# A minibinder for a bacterial pyruvate kinase C-terminal domain-containing protein

An arginine projects from a helix of the target, with a lysine and two glutamates nearby and nonpolar side chains to either side. This mixed surface belongs to a bacterial pyruvate kinase C-terminal domain-containing protein, of which the sequence here may be one domain. The binder is a helical design of 89 residues.

Target sequence: MYFEKAGMENTSACLDAARDAIEDRGYRHIVIASTTGETGLLFSETFKGLLINLVVVTHSYGFKEPNTHEMPDDLRKKIESYGAKVFTGPMLTHSIETAFSAKFSGLYPTLIVANTLRRFGEGAKVCCEIVMMAVDAGIIPEGEEVVAVAGTAKGADTVLVLKSAASKRFLDLKVLEILAKPRG

Starting binder: GEWFTVEDDLVHDQAAVNAAKNPNLLPWERDFLLAAARNALDRTQRLIDYYKEDAQFPGSDAAEDRQMVADLEEMRAKLQAAIARLEAQ

Here is the predicted structure of the unmutated complex.
Amino acid sequence: MYFEKAGMENTSACLDAARDAIEDRGYRHIVIASTTGETGLLFSETFKGLLINLVVVTHSYGFKEPNTHEMPDDLRKKIESYGAKVFTGPMLTHSIETAFSAKFSGLYPTLIVANTLRRFGEGAKVCCEIVMMAVDAGIIPEGEEVVAVAGTAKGADTVLVLKSAASKRFLDLKVLEILAKPRG
Amino acid sequence: GEWFTVEDDLVHDQAAVNAAKNPNLLPWERDFLLAAARNALDRTQRLIDYYKEDAQFPGSDAAEDRQMVADLEEMRAKLQAAIARLEAQ
């Protein structure tokens, strides 16, 4: 499924695509990008009561300002009350090399990876990153087929099936299927 | 809303702008950054258009949308300057 425009207008179609993939193929793990919690809430509420491992991945603390986080605590708790896990940890493309990029004029591996993946849309880059973050945290098994959901700006517009990998084994990560993404 | 990818984009776009200031880029690095900056410029323009449209509606977070447009327009200018710099090498 390929959308004419990126963004949140595609969230319902992505939810349906993810549900159909889980029901038809029996995937046991789904990873959702959510910064402020709305997408995570929608997906966790929709999938509550199913025997699946649903993981919502947030930004790291301090992404915008020191000692702050974009997801309200009450939304985090509500997502968890539906049986989902909410993971906050170090981001792979916004950590140590970002500090170097901010201060120096270098071309670093994470910038290369991020910009290469962004050629498939912003959601595709995010899907790859959140799956590796979840594997590094021990919340998603490594080397298994998992569903990943992310978007551009707001909501969801991208649904991938990945062969998961830890970040140190990034070269083993595979995009197995593109179930939904924006054309542009 | 859910803005995970937009803030992510601005960080990566700033990193590309910073890398483009390097006077000692190898030919492949220059070519990579030029392609990345052109793609980022196109995406930045689409996001500007998106938030300008969203800001028209009553009950939207218009002040947040206006600030997002301002940040994106600043990044657009930086990307344009980076492209010009890379093309001159």
């Amino acid at each position: 499924m390929y959308f004419e425009k990126a963004g949140m207008e595609n969230t319902s179609a992505c939810l349906d695509a993810a549900r159909d993939a889980i029901e038809d193929r029996g995937y046991r793990h789904i990873v959702i990008a959510s910064t402020t919690g709305e997408t995570g809430l929608l997906f966790s509420e929709t999938f509550k009561g199913l025997l699946i491992n649903l993981v919502v991945v947030t930004h790291s603390y301090g992404f915008k300002e020191p000692n702050t986080h974009e997801m309200p605590d009450d939304l985090r708790k509500k997502i968890e009350s539906y049986g989902a896990k909410v993971f906050t940890g170090p981001m792979l493309t916004h950590s140590i090399e970002t500090a170097f990029s901010a201060k120096f004029s270098g071309l670093y591996p994470t910038l290369i990876v991020a910009n290469t993946l962004r050629r498939f849309g912003e959601g595709a880059k995010v899907c790859c990153e959140i799956v590796m973050m979840a594997v590094d945290a021990g919340i998603i098994p490594e080397g298994e087929e998992v569903v990943a959901v992310a978007g551009t700006a707001k909501g969801a517009d991208t649904v991938l099936v990945l062969k998961s990998a830890a970040s140190k084994r990034f070269l083993d990560l595979k995009v197995l299927e593109i179930l939904a993404k924006p054309r542009g | 809303g859910e803005w995970f990818t937009v803030e992510d984009d601005l960080v990566h776009d700033q990193a590309a702008v910073n890398a483009a200031k390097n006077p000692n880029l190898l030919p492949w690095e220059r070519d990579f950054l030029l392609a990345a900056a052109r793609n980022a410029l196109d995406r930045t323009q689409r996001l500007i258009d998106y938030y300008k449209e969203d800001a028209q509606f009553p009950g939207s977070d218009a002040a947040e949308d206006r600030q997002m447009v301002a940040d994106l327009e600043e990044m657009r200018a930086k990307l344009q300057a980076a492209i010009a710099r890379l093309e001159a090498q």

All structures and outcomes here are predictions, untested by experiment. Each variant is made from and compared with the reference, the best design so far. Substitutions are always in the binder, and target residues are identified as such.

## Methionine for Ala15

Consider methionine in place of Ala15, in the first helix. The starting design cannot be placed reliably on the target, so the alanine has no assignable contacts. Predicted binding is about the same, and the start remains the reference. The longer side chain alone does not settle the pose.

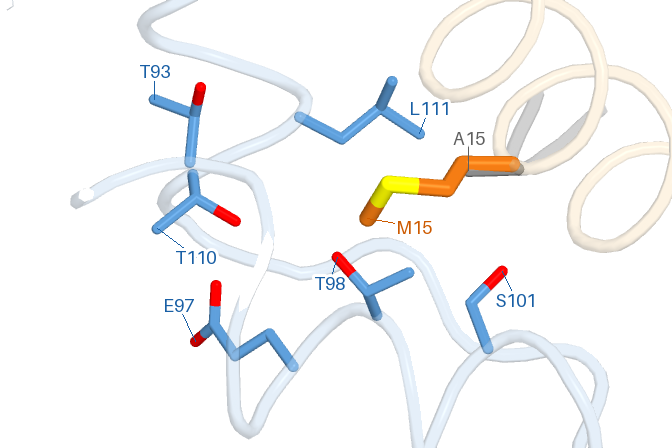
Methionine (orange) in place of Ala15 (gray), with target Glu97, Ser101 and Leu111 in blue. Each close-up shows one of several predicted models, with close polar atoms joined by dashes; the description keeps to bonds found in a majority of the models.

## Histidine for Glu2, leucine for Phe32

Histidine stands in place of Glu2, in the opening loop, and leucine in place of Phe32, in the second helix. Neither original has defined contacts. This variant is predicted to bind more weakly than the reference. Its placement is also uncertain, so contacts cannot explain the decline.

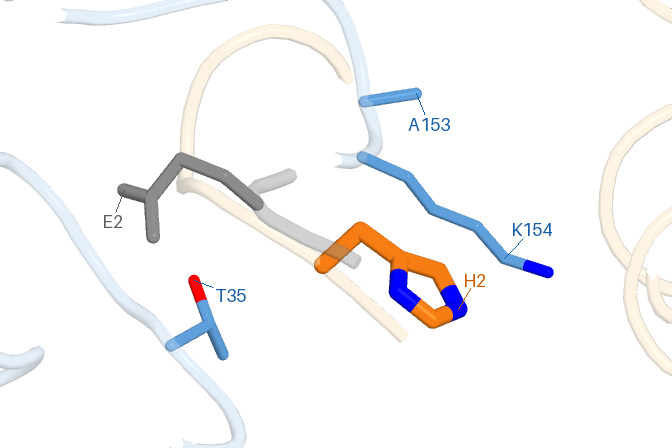
Histidine in place of Glu2 near target Thr35 and Lys154, with the old binder superimposed on the new pose.

## Arginine for Asp9

Arginine in place of Asp9 reverses a charge in the first helix, where partners are so far undefined. The model marks this as probably a better binder, and it becomes the reference. A defined pose emerges, with Arg9 forming a salt bridge to target Glu122. That attraction plausibly outweighs repulsion from the site's arginine, target Arg118.

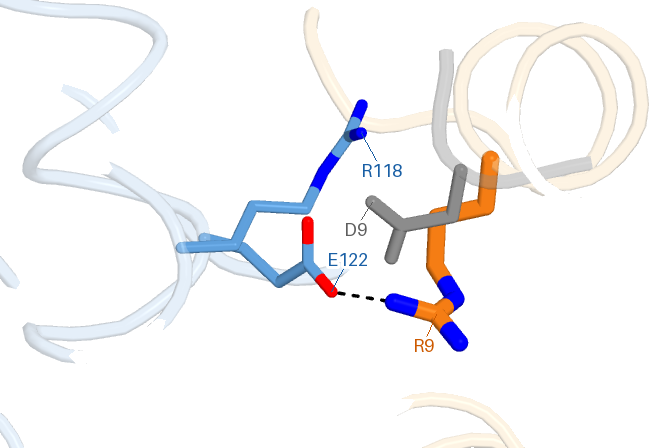
Arginine in place of Asp9, with target Arg118 and Glu122.

## Aspartate for Glu2

Glu2 rests against target Lys154, close to the like charge of target Glu38. With aspartate in place of Glu2, predicted binding stays about where it was, and the reference stands. Asp2 hydrogen-bonds to the backbone of target Ala153 and Lys154, and through its own backbone to target Thr35, apparently for no net gain.

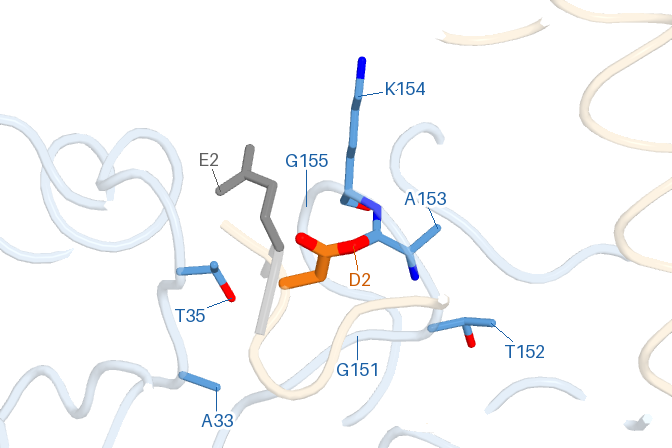
Aspartate in place of Glu2, with target Thr35, Ala153 and Lys154.

## Asparagine for Asp8 and Phe32

Take asparagine in place of both Asp8 and Phe32. Asp8, in the first helix, forms salt bridges with target Arg118 and Lys125, while Phe32 lies against target Leu107, Ile112 and Asn115. The pair greatly harms predicted binding, leaving no reliable pose. A small amide may cover the nonpolar patch poorly, though neither substitution is isolated here.

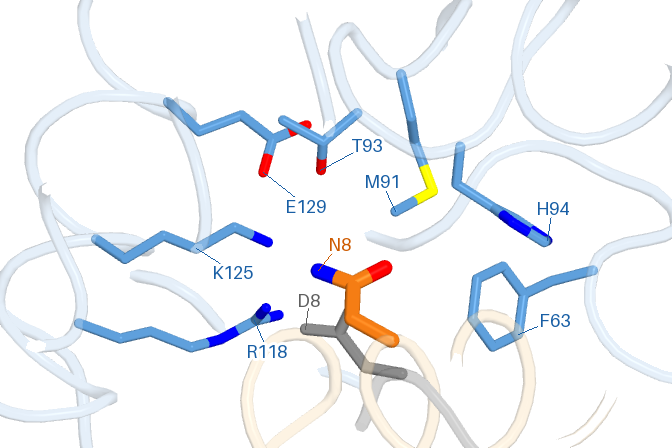
Asparagine in place of Asp8, with target His94, Arg118 and Lys125.

## Glutamate for Arg9, aspartate for Phe32

Glutamate in place of Arg9 alters the partner of target Glu122, and aspartate in place of Phe32 alters the cover over target Leu107 and Ile112. The variant is a far weaker binder than the reference in the model, which cannot place it. Like-charge repulsion and an acid facing nonpolar surface could both contribute.

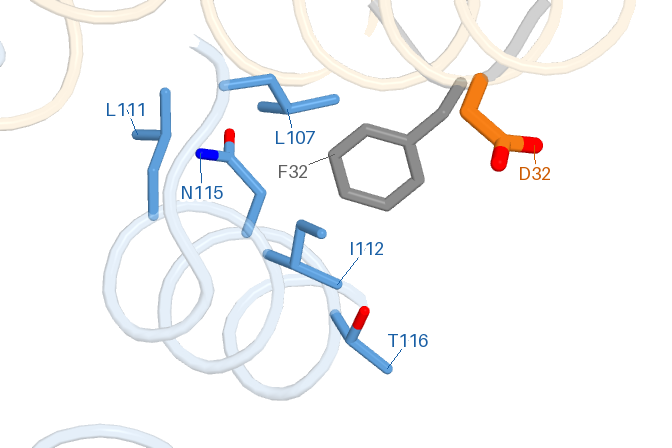
Aspartate in place of Phe32 near target Leu107 and Ile112, with the variant superimposed on the earlier pose.

## Glutamine for His12, isoleucine for Phe32

Here glutamine stands in place of His12 and isoleucine in place of Phe32. His12, in the first helix, hydrogen-bonds to target Arg118 and the backbone of target Thr93; Phe32 covers the nonpolar patch. By prediction this is probably a much worse binder, with an unresolved pose. Neither replacement, it seems, reproduces the shape of a flat ring.

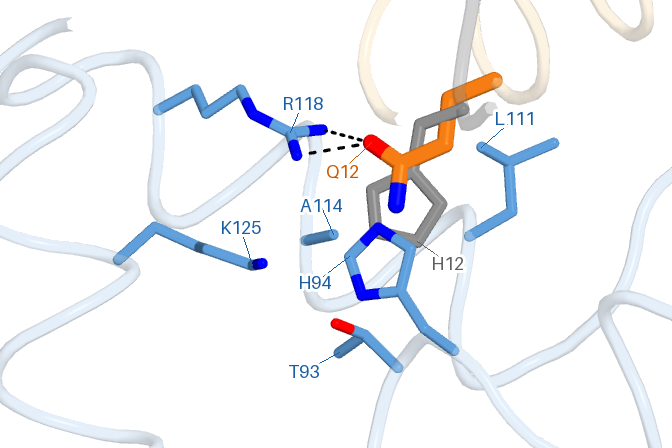
Glutamine in place of His12, with target Thr93, His94 and Arg118.

## Tyrosine for His12, phenylalanine for Tyr51

His12 nestles among target Thr93, His94, Leu111, Ala114 and Arg118, while Tyr51, in the second helix, grazes target Ala153 and Lys154. With tyrosine in place of His12 and phenylalanine in place of Tyr51, predicted binding gets worse. No dependable pose remains, so crowding at position 12 is only a conjecture.

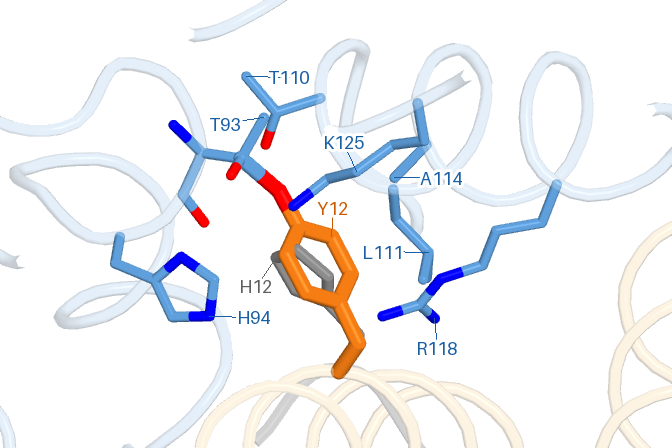
Tyrosine in place of His12, with target Thr93, Leu111 and Arg118.

## Leucine for Phe4 and Phe32

Consider leucine in place of both Phe4, which meets target Val126 from the first helix, and Phe32, over target Leu107 and Ile112. The change sharply impairs predicted binding and unsettles the pose. Leucine is also nonpolar, suggesting that size or ring shape matters at one or both positions.

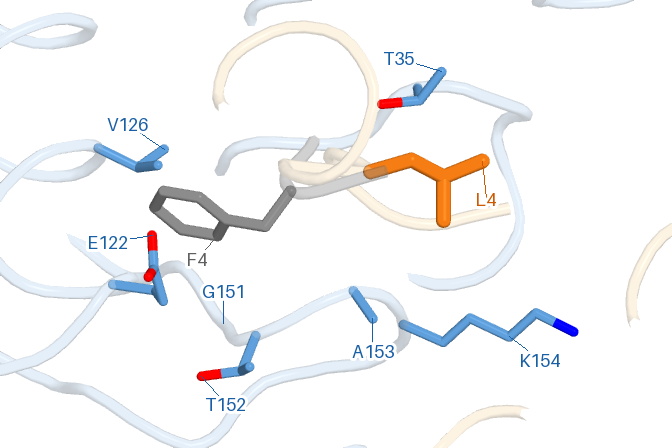
Leucine in place of Phe4, with target Thr35 and Val126.

## Tyrosine for Asn18

Tyrosine stands in place of Asn18, which hydrogen-bonds from late in the first helix to the backbone of target Ser101 and Ala102. This variant is predicted to bind far more weakly than the reference and has no clear placement. The compact amide probably makes bonds that a bulky phenol cannot.

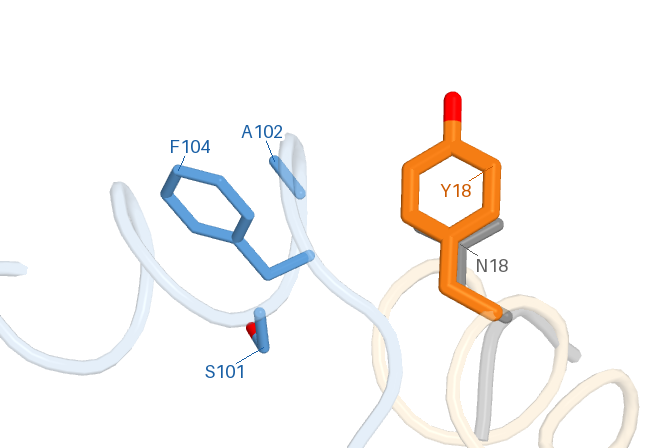
Tyrosine in place of Asn18, with target Ser101, Ala102 and Phe104.

## Tyrosine for Trp3, methionine for Ala15

Tyrosine in place of Trp3 accompanies methionine in place of Ala15. Trp3, in the opening loop, only brushes target Thr35 and His59, and Ala15 touches target Leu111. The prediction is of a much better binder, and both substitutions enter the reference.

Tyr3 lies against target Lys154, its backbone bonding to target Thr35, while Met15 spans target Glu97, Ser101, Tyr108 and Leu111. Methionine alone is neutral in the starting design, so its reach may pay only once the binder is seated, or the tyrosine may supply the gain.

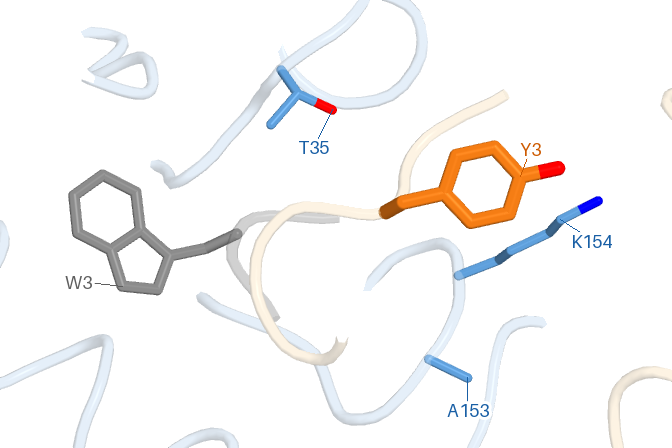
Tyrosine in place of Trp3 near target Thr35 and Lys154, with the old binder superimposed on the new pose.

## Asparagine for Asp8, glutamate for His12

Asp8 pairs with target Arg118 and Lys125, and His12 bonds to target Thr93 and Arg118. With asparagine in place of Asp8 and glutamate in place of His12, predicted binding holds roughly level, and the reference is unchanged. Glu12 takes over the salt bridges, while Asn8 hydrogen-bonds to target Arg118, Lys125 and Glu129. The negative charge can apparently move one helical turn.

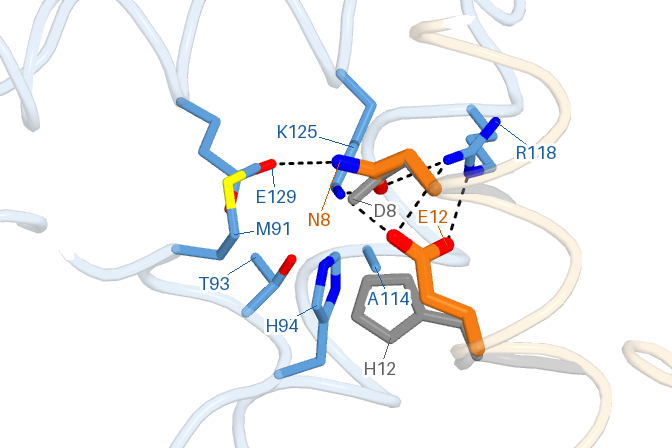
Asparagine in place of Asp8 and glutamate in place of His12, with target Arg118, Lys125 and Glu129.

## Histidine for Asp8, serine for Ala35

Take histidine in place of the salt-bridging Asp8, with serine in place of Ala35, a second-helix residue lacking steady contacts. Together they severely hurt predicted binding. His8 leans on target Phe63, Met91 and His94 and hydrogen-bonds to target Lys125, while Ser35 skims target Arg119. Losing the link from position 8 to target Arg118 is a plausible cause, though the serine may contribute.

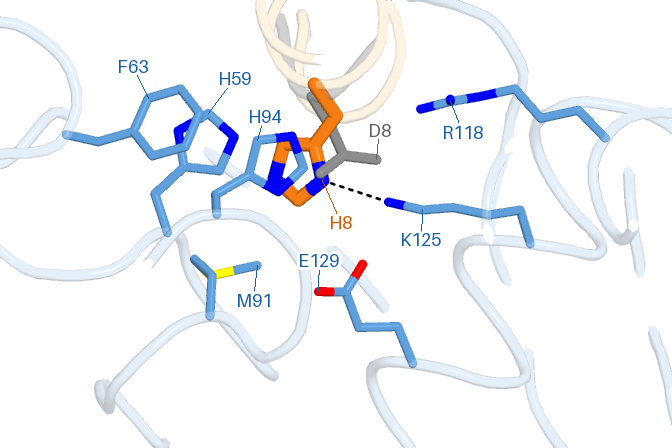
Histidine in place of Asp8, with target Phe63, His94 and Lys125.

## Aspartate for Glu2, lysine for Phe57

Aspartate in place of Glu2 now comes with lysine in place of Phe57, a loop residue without lasting target contact. In this reference, Glu2 hydrogen-bonds to the target backbone from Thr35 through Thr39. The variant is predicted to be a stronger binder, and it becomes the reference.

Asp2 keeps those backbone bonds, binder Leu47 gains contact with target Ala153, and Lys57 finds no steady partner. The shorter acid may suit this pose better than the earlier one, where it is neutral, or lysine may help indirectly. The contacts do not settle the question.

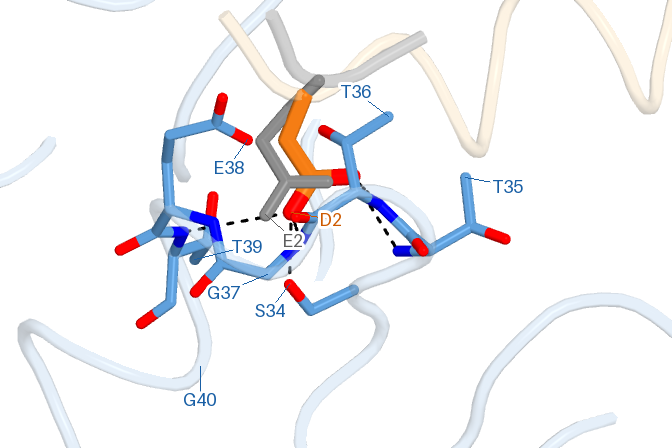
Aspartate in place of Glu2, with target Ser34 through Gly40.

## Asparagine for Asp8 and Gln45

Asparagine stands in place of both Asp8, the partner of target Arg118 and Lys125, and Gln45, which has no consistent contact from the second helix. The model rates this as probably neutral, and the reference stays. Asn8 hydrogen-bonds to both basic residues and to target Glu129. Relief of repulsion from that glutamate may offset the lost salt bridges.

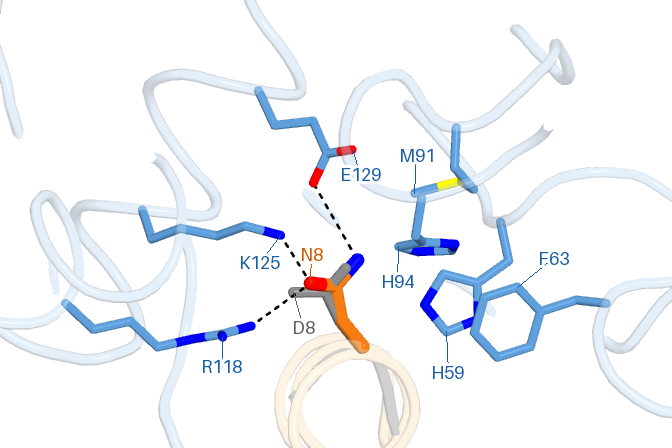
Asparagine in place of Asp8, with target Arg118, Lys125 and Glu129.

## Alanine for Val6, valine for Ala36

Val6, in the first helix, lightly touches target Thr152 and Ala153, and Ala36, in the second, just reaches target Asn115. With alanine in place of Val6 and valine in place of Ala36, predicted binding hardly moves, and neither is kept. Ala6 remains peripheral. Val36 presses on target Asn115, but binder Trp28, Phe32 and Asn39 lose contact with target Ile112, Asn115 and Arg119 respectively, perhaps cancelling any benefit.

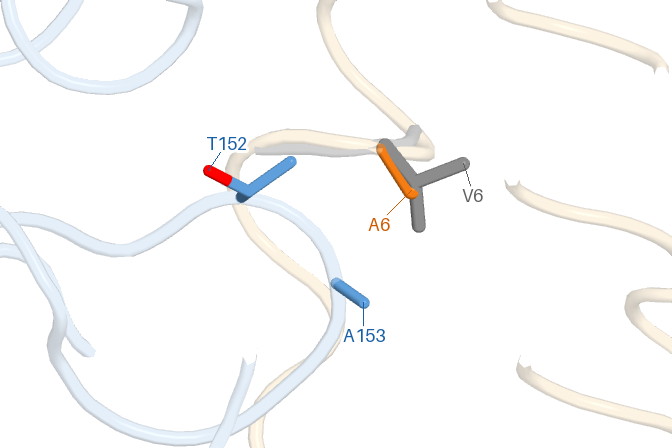
Alanine in place of Val6, with target Thr152 and Ala153.

## What the target wants from a binder

The best design carries Asp2, Tyr3, Arg9, Met15 and Lys57. Its interface is confidently modelled, and it is predicted to bind far better than the start.

Final binder: GDYFTVEDRLVHDQMAVNAAKNPNLLPWERDFLLAAARNALDRTQRLIDYYKEDAQKPGSDAAEDRQMVADLEEMRAKLQAAIARLEAQ

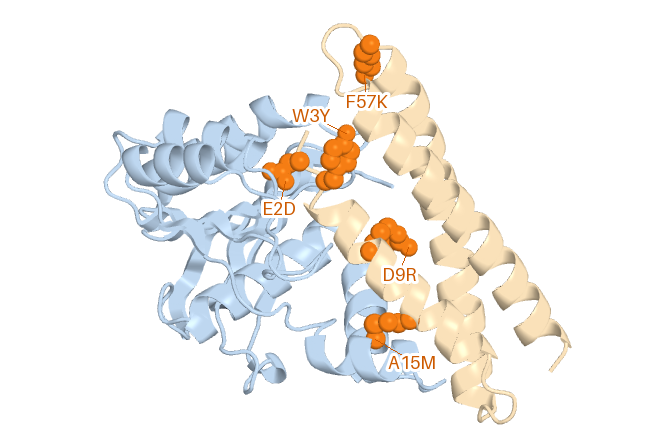
The final complex, with the target pale blue, the binder pale orange and side chains that differ from the start as orange spheres.

The predictions favor a first helix that answers the charges around target Arg118. Position 9 suits arginine, facing target Glu122. Position 8 accepts aspartate or asparagine, and position 12 suits histidine, or glutamate when paired with Asn8. Farther out, the favored design sets an acid at position 2 against the target backbone and a compact amide at position 18 beside target Ser101.

Packing surrounds this polar center. Phe4 covers target Val126 and Ile130, Phe32 covers target Leu107 and Ile112, and Tyr3 and Met15 are favored as a pair. Every variant that replaces Phe32 fares worse, although each carries a second substitution. The predictions argue directly against tyrosine at position 18 and, less certainly because the changes come in pairs, against leucine at 4, histidine at 8, glutamate at 9, and glutamine or tyrosine at 12.